Designing a minibinder against an Alcanivorax hydroxylase domain protein

The target was an aspartyl/asparaginyl/proline hydroxylase domain-containing protein from an unclassified Alcanivorax.

Target sequence: MFIPTSQFTFLQTIRRQHKKIACEFRRAYKESQYIQEIVNAGMGIDTHLKNWVFENGLREDQAGYNVRQGDHTALVIYKKGETITEIEAMNLLPLTTSLLDKVPGVFFAAISVLGPNATLKEHTHTRQHYVYHLLLEDLINGCCEMQCNGHKKELRNAGDEIMFDYSYRHSVKNHAQNRRINLMIDFLPCK

Starting binder: GKKMMTIYIVSVKQFDKDGDLLQSLKFPYRKKAKAEAAKEEYKRDKYSPEVVRVDLEIIEMEVPE

A model of the two together, with the target as the first chain:
């Protein structure tokens, strides 16, 4: 089930900062071999060629390599427990991390990257929590479509947002020509 | 100046019965022992019912400090 974001003022604060979040990530991506390697890691495809294809806007079939279903990578920037604390101590995304401190009940966050034409198949979970997605960069010649519980929503322009209940069946397809880059926040809503 | 450090990335890839990827997560650690402990924890984790295979790998990467 898709959840309206209007009741969550802390999400409105984060959305208003989407340009700064995107600028921070873009700078970190350009300056950090570490972030480049994580973001570009795939299911055994040539990472160097894959980077070149994405950066030059070419379709992957034009590069002579097959990209398998699920060209998806998530750089984890927050997870409740000490393992995520070390990631935050590296201070790679300090603005984004400081905004996460303001999300009540946050337990997981990532920069989630879904390649052009990539699909994450429909699946379910037994655990109930909210998943917030904030698009950081404009999509080119298409949208990213999420389905949840038989309903559809689209991301197209930087600052677009979707939130859904994780316990409902959901799937994602990126119809765009470029990578879909989202800030993804998992949190338990307080009642 | 030209010091290198090693980071340890726990890669968690989850596949369904058809062999299709459902989720791919990358957890970076500065310490090998912590990455190894995290890998063991993720081995015992509860995944969604559609997951039939979880590929776990520690990727070592040398980066500038």

All structures were computed rather than measured, as was every verdict on whether a mutation strengthened binding, weakened it or left it alone.

Round 1 tried D20N in a binder loop, and predicted binding was reduced. Asp20 had rested against the target's Lys121 and formed a salt bridge with it. Asparagine has nearly the same shape but no charge, so the lost attraction was a likely cause, although the variant could not be placed reliably on the target.

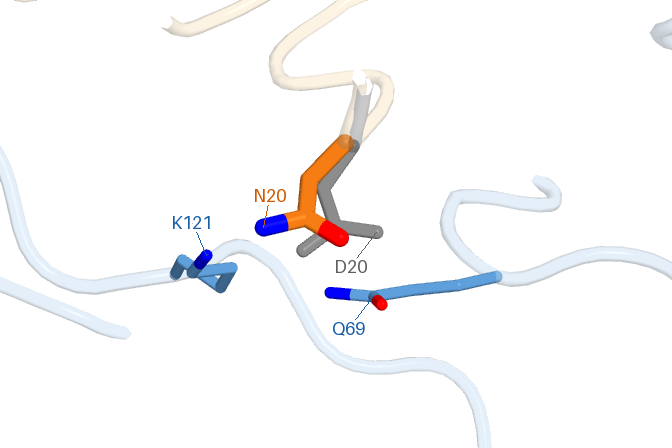
D20N laid onto the earlier design's pose, with the old side chain in gray, the new one in orange and target residues Gln69 and Lys121 in blue. Only one of the repeated predictions is pictured each time, with dashes for its possible hydrogen bonds; the text follows the consensus of the predictions, so the two can differ.

In round 2, S48K was predicted to be deleterious. The small loop residue Ser48 had sat against the target's His125, where a long, positively charged lysine may have been hard to accommodate. No dependable model of the complex emerged to confirm this.

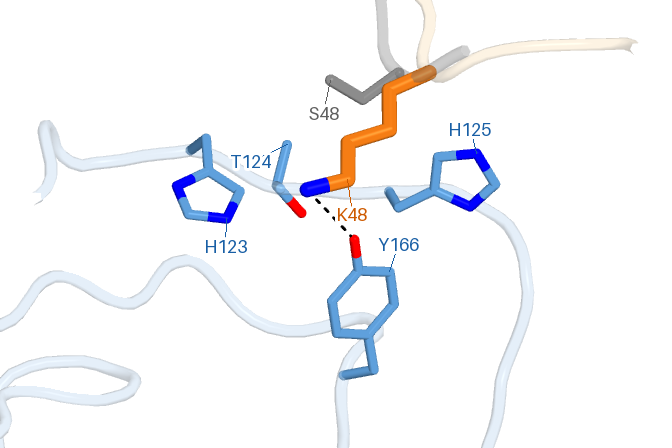
S48K with target residues His123, Thr124, His125 and Tyr166.

Round 3 made F27R in the binder's second strand, and the variant was predicted to bind worse. Phe27 had packed against the target's Val76 and Phe108. Arginine's placement was uncertain, but its charged tip would be a poor match for these nonpolar partners.

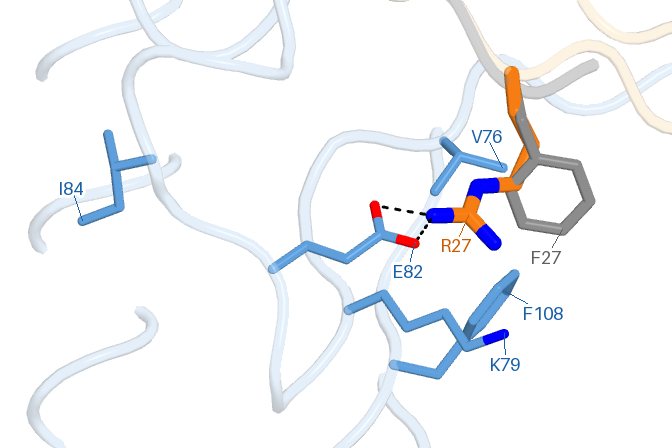
F27R with target residues Val76, Lys79, Glu82, Ile84 and Phe108.

Round 4 combined I7F/S24K, giving what was expected to be a weaker binder. Ile7, in the first strand, had touched the target's Tyr34, while Ser24, in the second, had made backbone hydrogen bonds to the target's His72 and Ala74. Both replacements added bulk, but with two changes and no trustworthy pose, neither could be singled out.

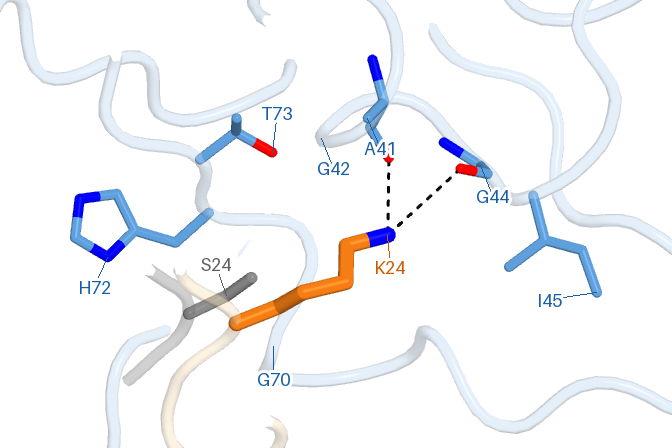
S24K with target residues including Ala41, Gly70, His72 and Thr73.

K34Y, in round 5, was predicted to be harmful. From the binder's helix, Lys34 had leaned on the target's Glu86 and formed a salt bridge with it. Tyrosine cannot supply that positive charge, which may have mattered here, though the variant's binding geometry was unresolved.

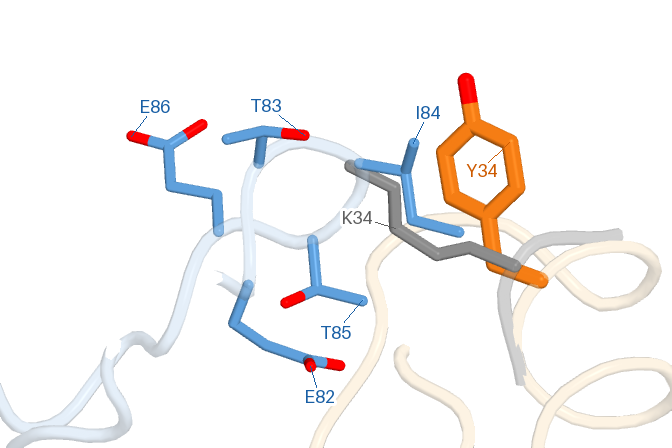
K34Y with the target stretch from Glu82 to Glu86.

Round 6 introduced P28Y, which reduced predicted binding. Pro28, in the second strand, had nestled against the target's Tyr34 and Ile87. A spot suited to proline's compact ring may have had no room for tyrosine, but the model was too uncertain to show the new contacts.

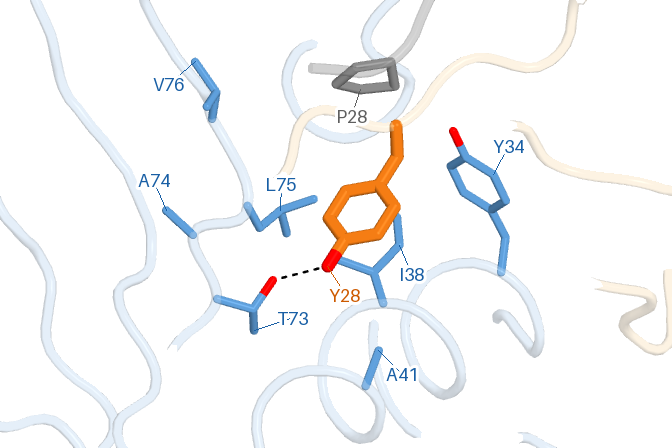
P28Y with target residues including Tyr34, Ile38, Leu75 and Val76.

Round 7 paired K26Y/E50D, and predicted binding was essentially unchanged. Lys26, in the second strand, had lain against the target's Ile38 and paired its backbone with Ala74 and Val76. The binder's loop residue Glu50 had engaged the target's His123, Thr124 and Arg169. Without a reliable pose, the result could have meant two neutral mutations or two that cancelled. The starting design remained the running best.

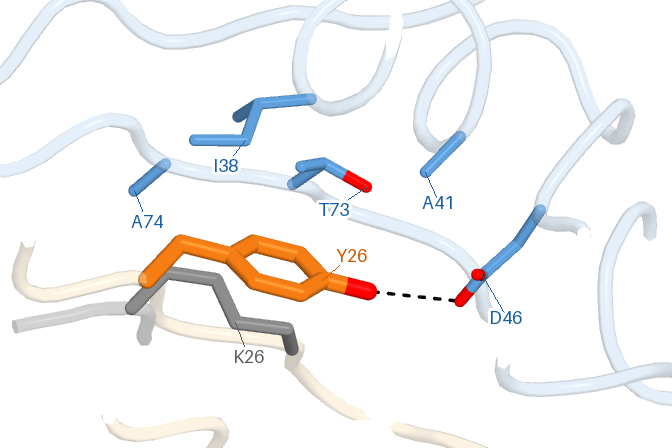
K26Y with target residues Ile38, Ala41, Asp46, Thr73 and Ala74.

Round 8 tested E50D alone, and predicted binding improved. Like the glutamate, Asp50 touched the target's His123, hydrogen-bonded to the backbone of Thr124 and formed a salt bridge with Arg169. Being one carbon shorter, it may have held the same charge in place with less flexibility. Elsewhere, binder residues Leu22, Tyr42 and Met61 gained contacts with the target's Lys121, Lys79 and Tyr34, respectively, while the binder's Arg30 left the target's Met90.

E50D was carried forward. Its effect here suggested that K26Y had offset the benefit in round 7.

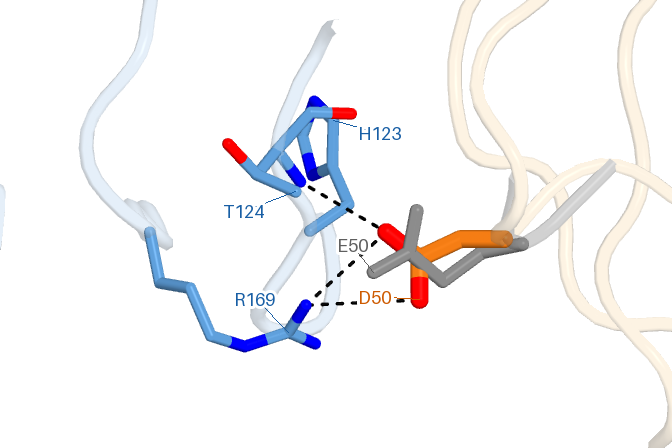
E50D with target residues His123, Thr124 and Arg169.

In round 9, S24W was predicted to bind worse than the new running best. Ser24 had fitted against the target's His72, hydrogen-bonding to its backbone and to that of Ala74. The variant could not be positioned with confidence, but tryptophan plausibly crowded this close pairing of strands. That would also fit round 4, which included a lysine here.

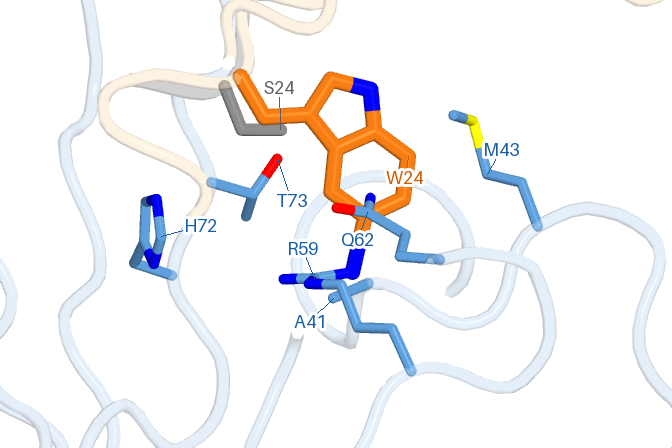
S24W with target residues including Ala41, Met43, His72 and Thr73.

Round 10 brought Q23A, which was predicted to be beneficial and joined the running best. Gln23, in the second strand, had only grazed the target's His72 and Tyr166, and alanine just brushed His72. The binder shifted, bringing its Pro49 against the target's Thr126, while its Ile9 and Tyr42 lost a contact with the target's Tyr34 and a hydrogen bond to Lys79, respectively. Trimming a little-used side chain may have let the binder settle more comfortably.

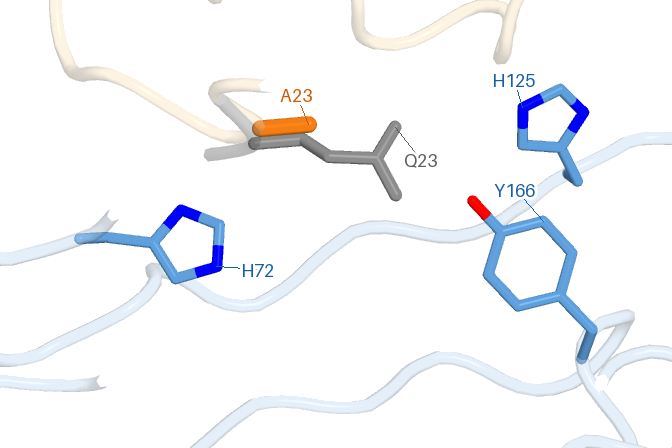
Q23A with target residues His72, His125 and Tyr166.

Round 11 placed A38T in the binder's helix, and predicted binding improved greatly. Ala38 had scarcely reached the target's Ile84, and Thr38 made only a glancing contact with the target's Lys79, so local contacts did not explain the size of the gain.

Farther away, the binder's Tyr47 gained a backbone-to-backbone hydrogen bond with the target's Thr126 and packed against Arg127. Binder residues Tyr42, Pro49 and Val63 lost their packing with the target's Lys79, Thr126 and Tyr34, respectively. Threonine may have acted indirectly, by adjusting how the loop after the helix met the target. The mutation was kept.

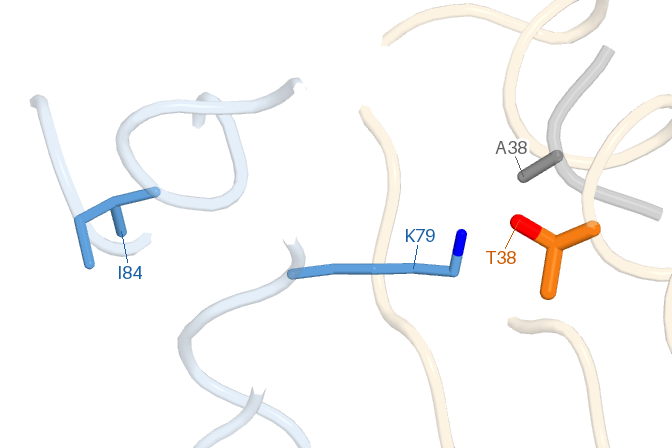
A38T with target residues Lys79 and Ile84.

With I7V/V63S, round 12 produced what was expected to be a stronger binder. By then Ile7 only skimmed the target's Ile87, and Val63, in the third strand, hardly met the target's Tyr34. Both new residues packed against Tyr34, and Ser63 also hydrogen-bonded to its backbone. The binder's Met5 gained contacts with the target's Tyr34 and Glu88, and its Tyr29 with Glu86, although its Tyr47 left Arg127.

Smaller side chains may have let the binder's strands close in around the target's tyrosine. Neither mutation was tested alone, and both entered the running best.

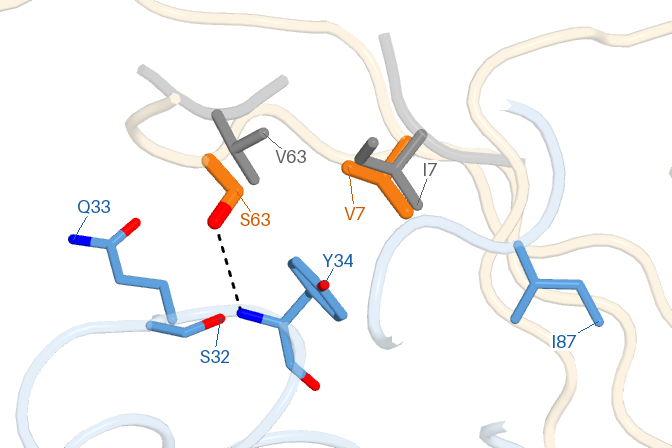
I7V/V63S with target residues Ser32, Gln33, Tyr34 and Ile87.

Round 13 tried K26I, which was predicted to be deleterious. Isoleucine kept lysine's contact with the target's Ile38 and its backbone bonds to Ala74 and Val76. However, binder residues Met5, Pro28 and Tyr29 lost their packing with the target's Tyr34, Ile38 and Glu86, respectively, while the binder's Lys34 gained a salt bridge to the target's Glu82. Lysine's slim, flexible chain may have fitted better than either branched isoleucine or the tyrosine of round 7.

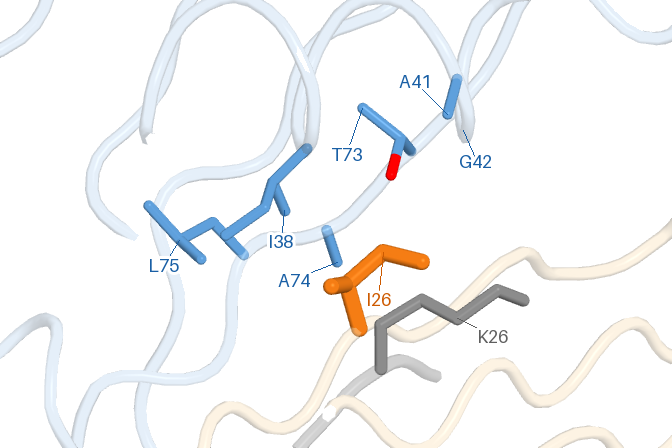
K26I with target residues including Ile38, Thr73, Ala74 and Leu75.

In round 14, D50N sharply reduced predicted binding. Asparagine lost aspartate's hold on the target's His123, Thr124 and Arg169, and merely grazed His125. The binder moved, its Tyr47 and Ser48 lost their hydrogen bonds to the target's backbone, and new contacts elsewhere, such as its Val51 with the target's Trp52, did not compensate. Since both glutamate and aspartate had reached Arg169, the negative charge probably anchored this whole loop.

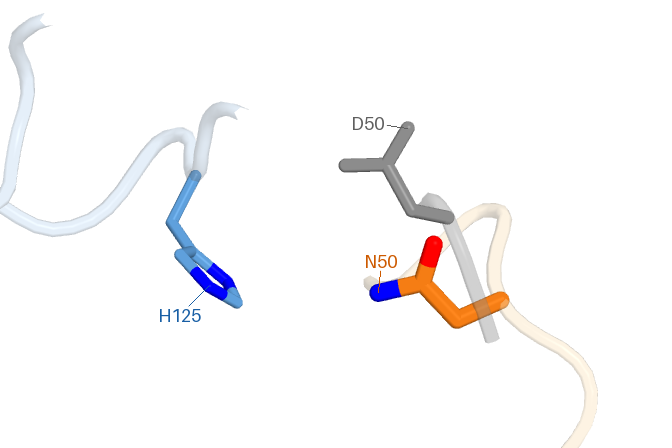
D50N with target residue His125, the old binder laid onto the new pose.

D16M, in round 15, was predicted to be neutral. The loop residue Asp16 had formed a salt bridge with the target's Lys121, whereas methionine packed against Lys121 and His123. The binder's Asp18 also lost its bridge to Lys121, its Ser24 a hydrogen bond to the target's His72, and its Leu25 a contact with the target's Phe108. The new packing may have roughly balanced these losses, and the running best kept Asp16.

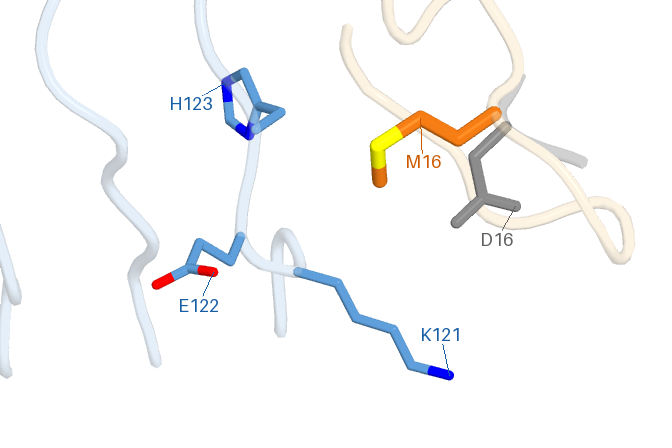
D16M with target residues Lys121, Glu122 and His123.

Round 16 made L22F in the second strand, and the variant was predicted to bind worse. Leu22 had lain against the target's Lys121 and His123, while phenylalanine met His123 and His125. The binder's Ser24 lost a hydrogen bond to the target's His72, and its Met5 and Leu25 parted from the target's Tyr34 and Phe108. The larger ring may have nudged the strand out of its seat.

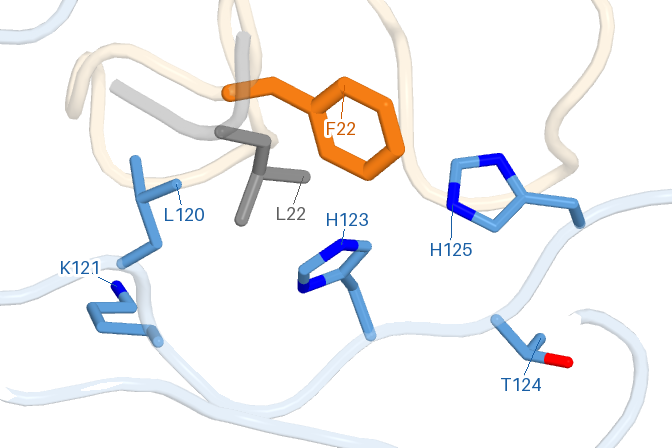
L22F with target residues Leu120, Lys121, His123, Thr124 and His125.

The best design overall came from round 12 and carried I7V/Q23A/A38T/E50D/V63S. It was predicted to bind far better than the start, and its interface was modelled with confidence.

Final binder: GKKMMTVYIVSVKQFDKDGDLLASLKFPYRKKAKAEATKEEYKRDKYSPDVVRVDLEIIEMESPE

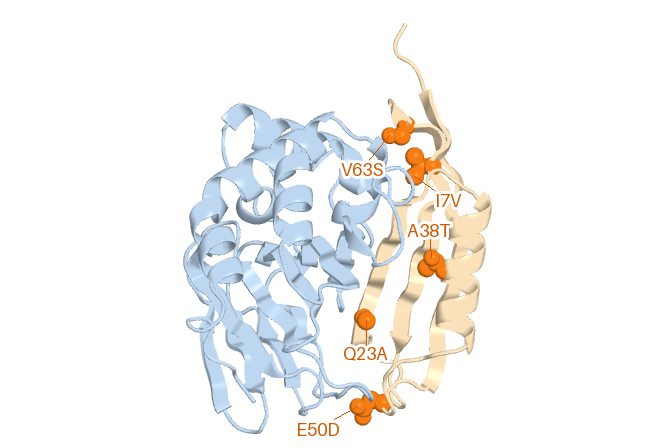
The whole final complex, with the target in pale blue, the binder in pale orange and the side chains that differ from the start as orange spheres.

Taken together, the predictions favored a binder whose second strand paired with the target's backbone at Ala74 and Val76. Along that strand they preferred leucine at position 22, small residues at 23 and 24, and flexible lysine at 26. The binder's Phe27 covered the target's Val76 and Phe108, and its compact Pro28 fitted against the target's Tyr34, Ile38, Leu75 and Ile87. Val7 and Ser63 of the binder were favored as a pair around the same Tyr34, and threonine was strongly favored at binder position 38, for reasons the contacts left unclear.

In the binder's loops, the predictions favored a short acidic side chain at 50 facing the target's Arg169, another at 20 facing Lys121, and a small serine at 48, while position 16 accepted either aspartate or methionine. They argued against neutralizing Asp20 or Asp50, putting a positive charge at 27 or 48, adding bulk at 22, 24 or 28, and replacing Lys26 with isoleucine or Lys34 with tyrosine.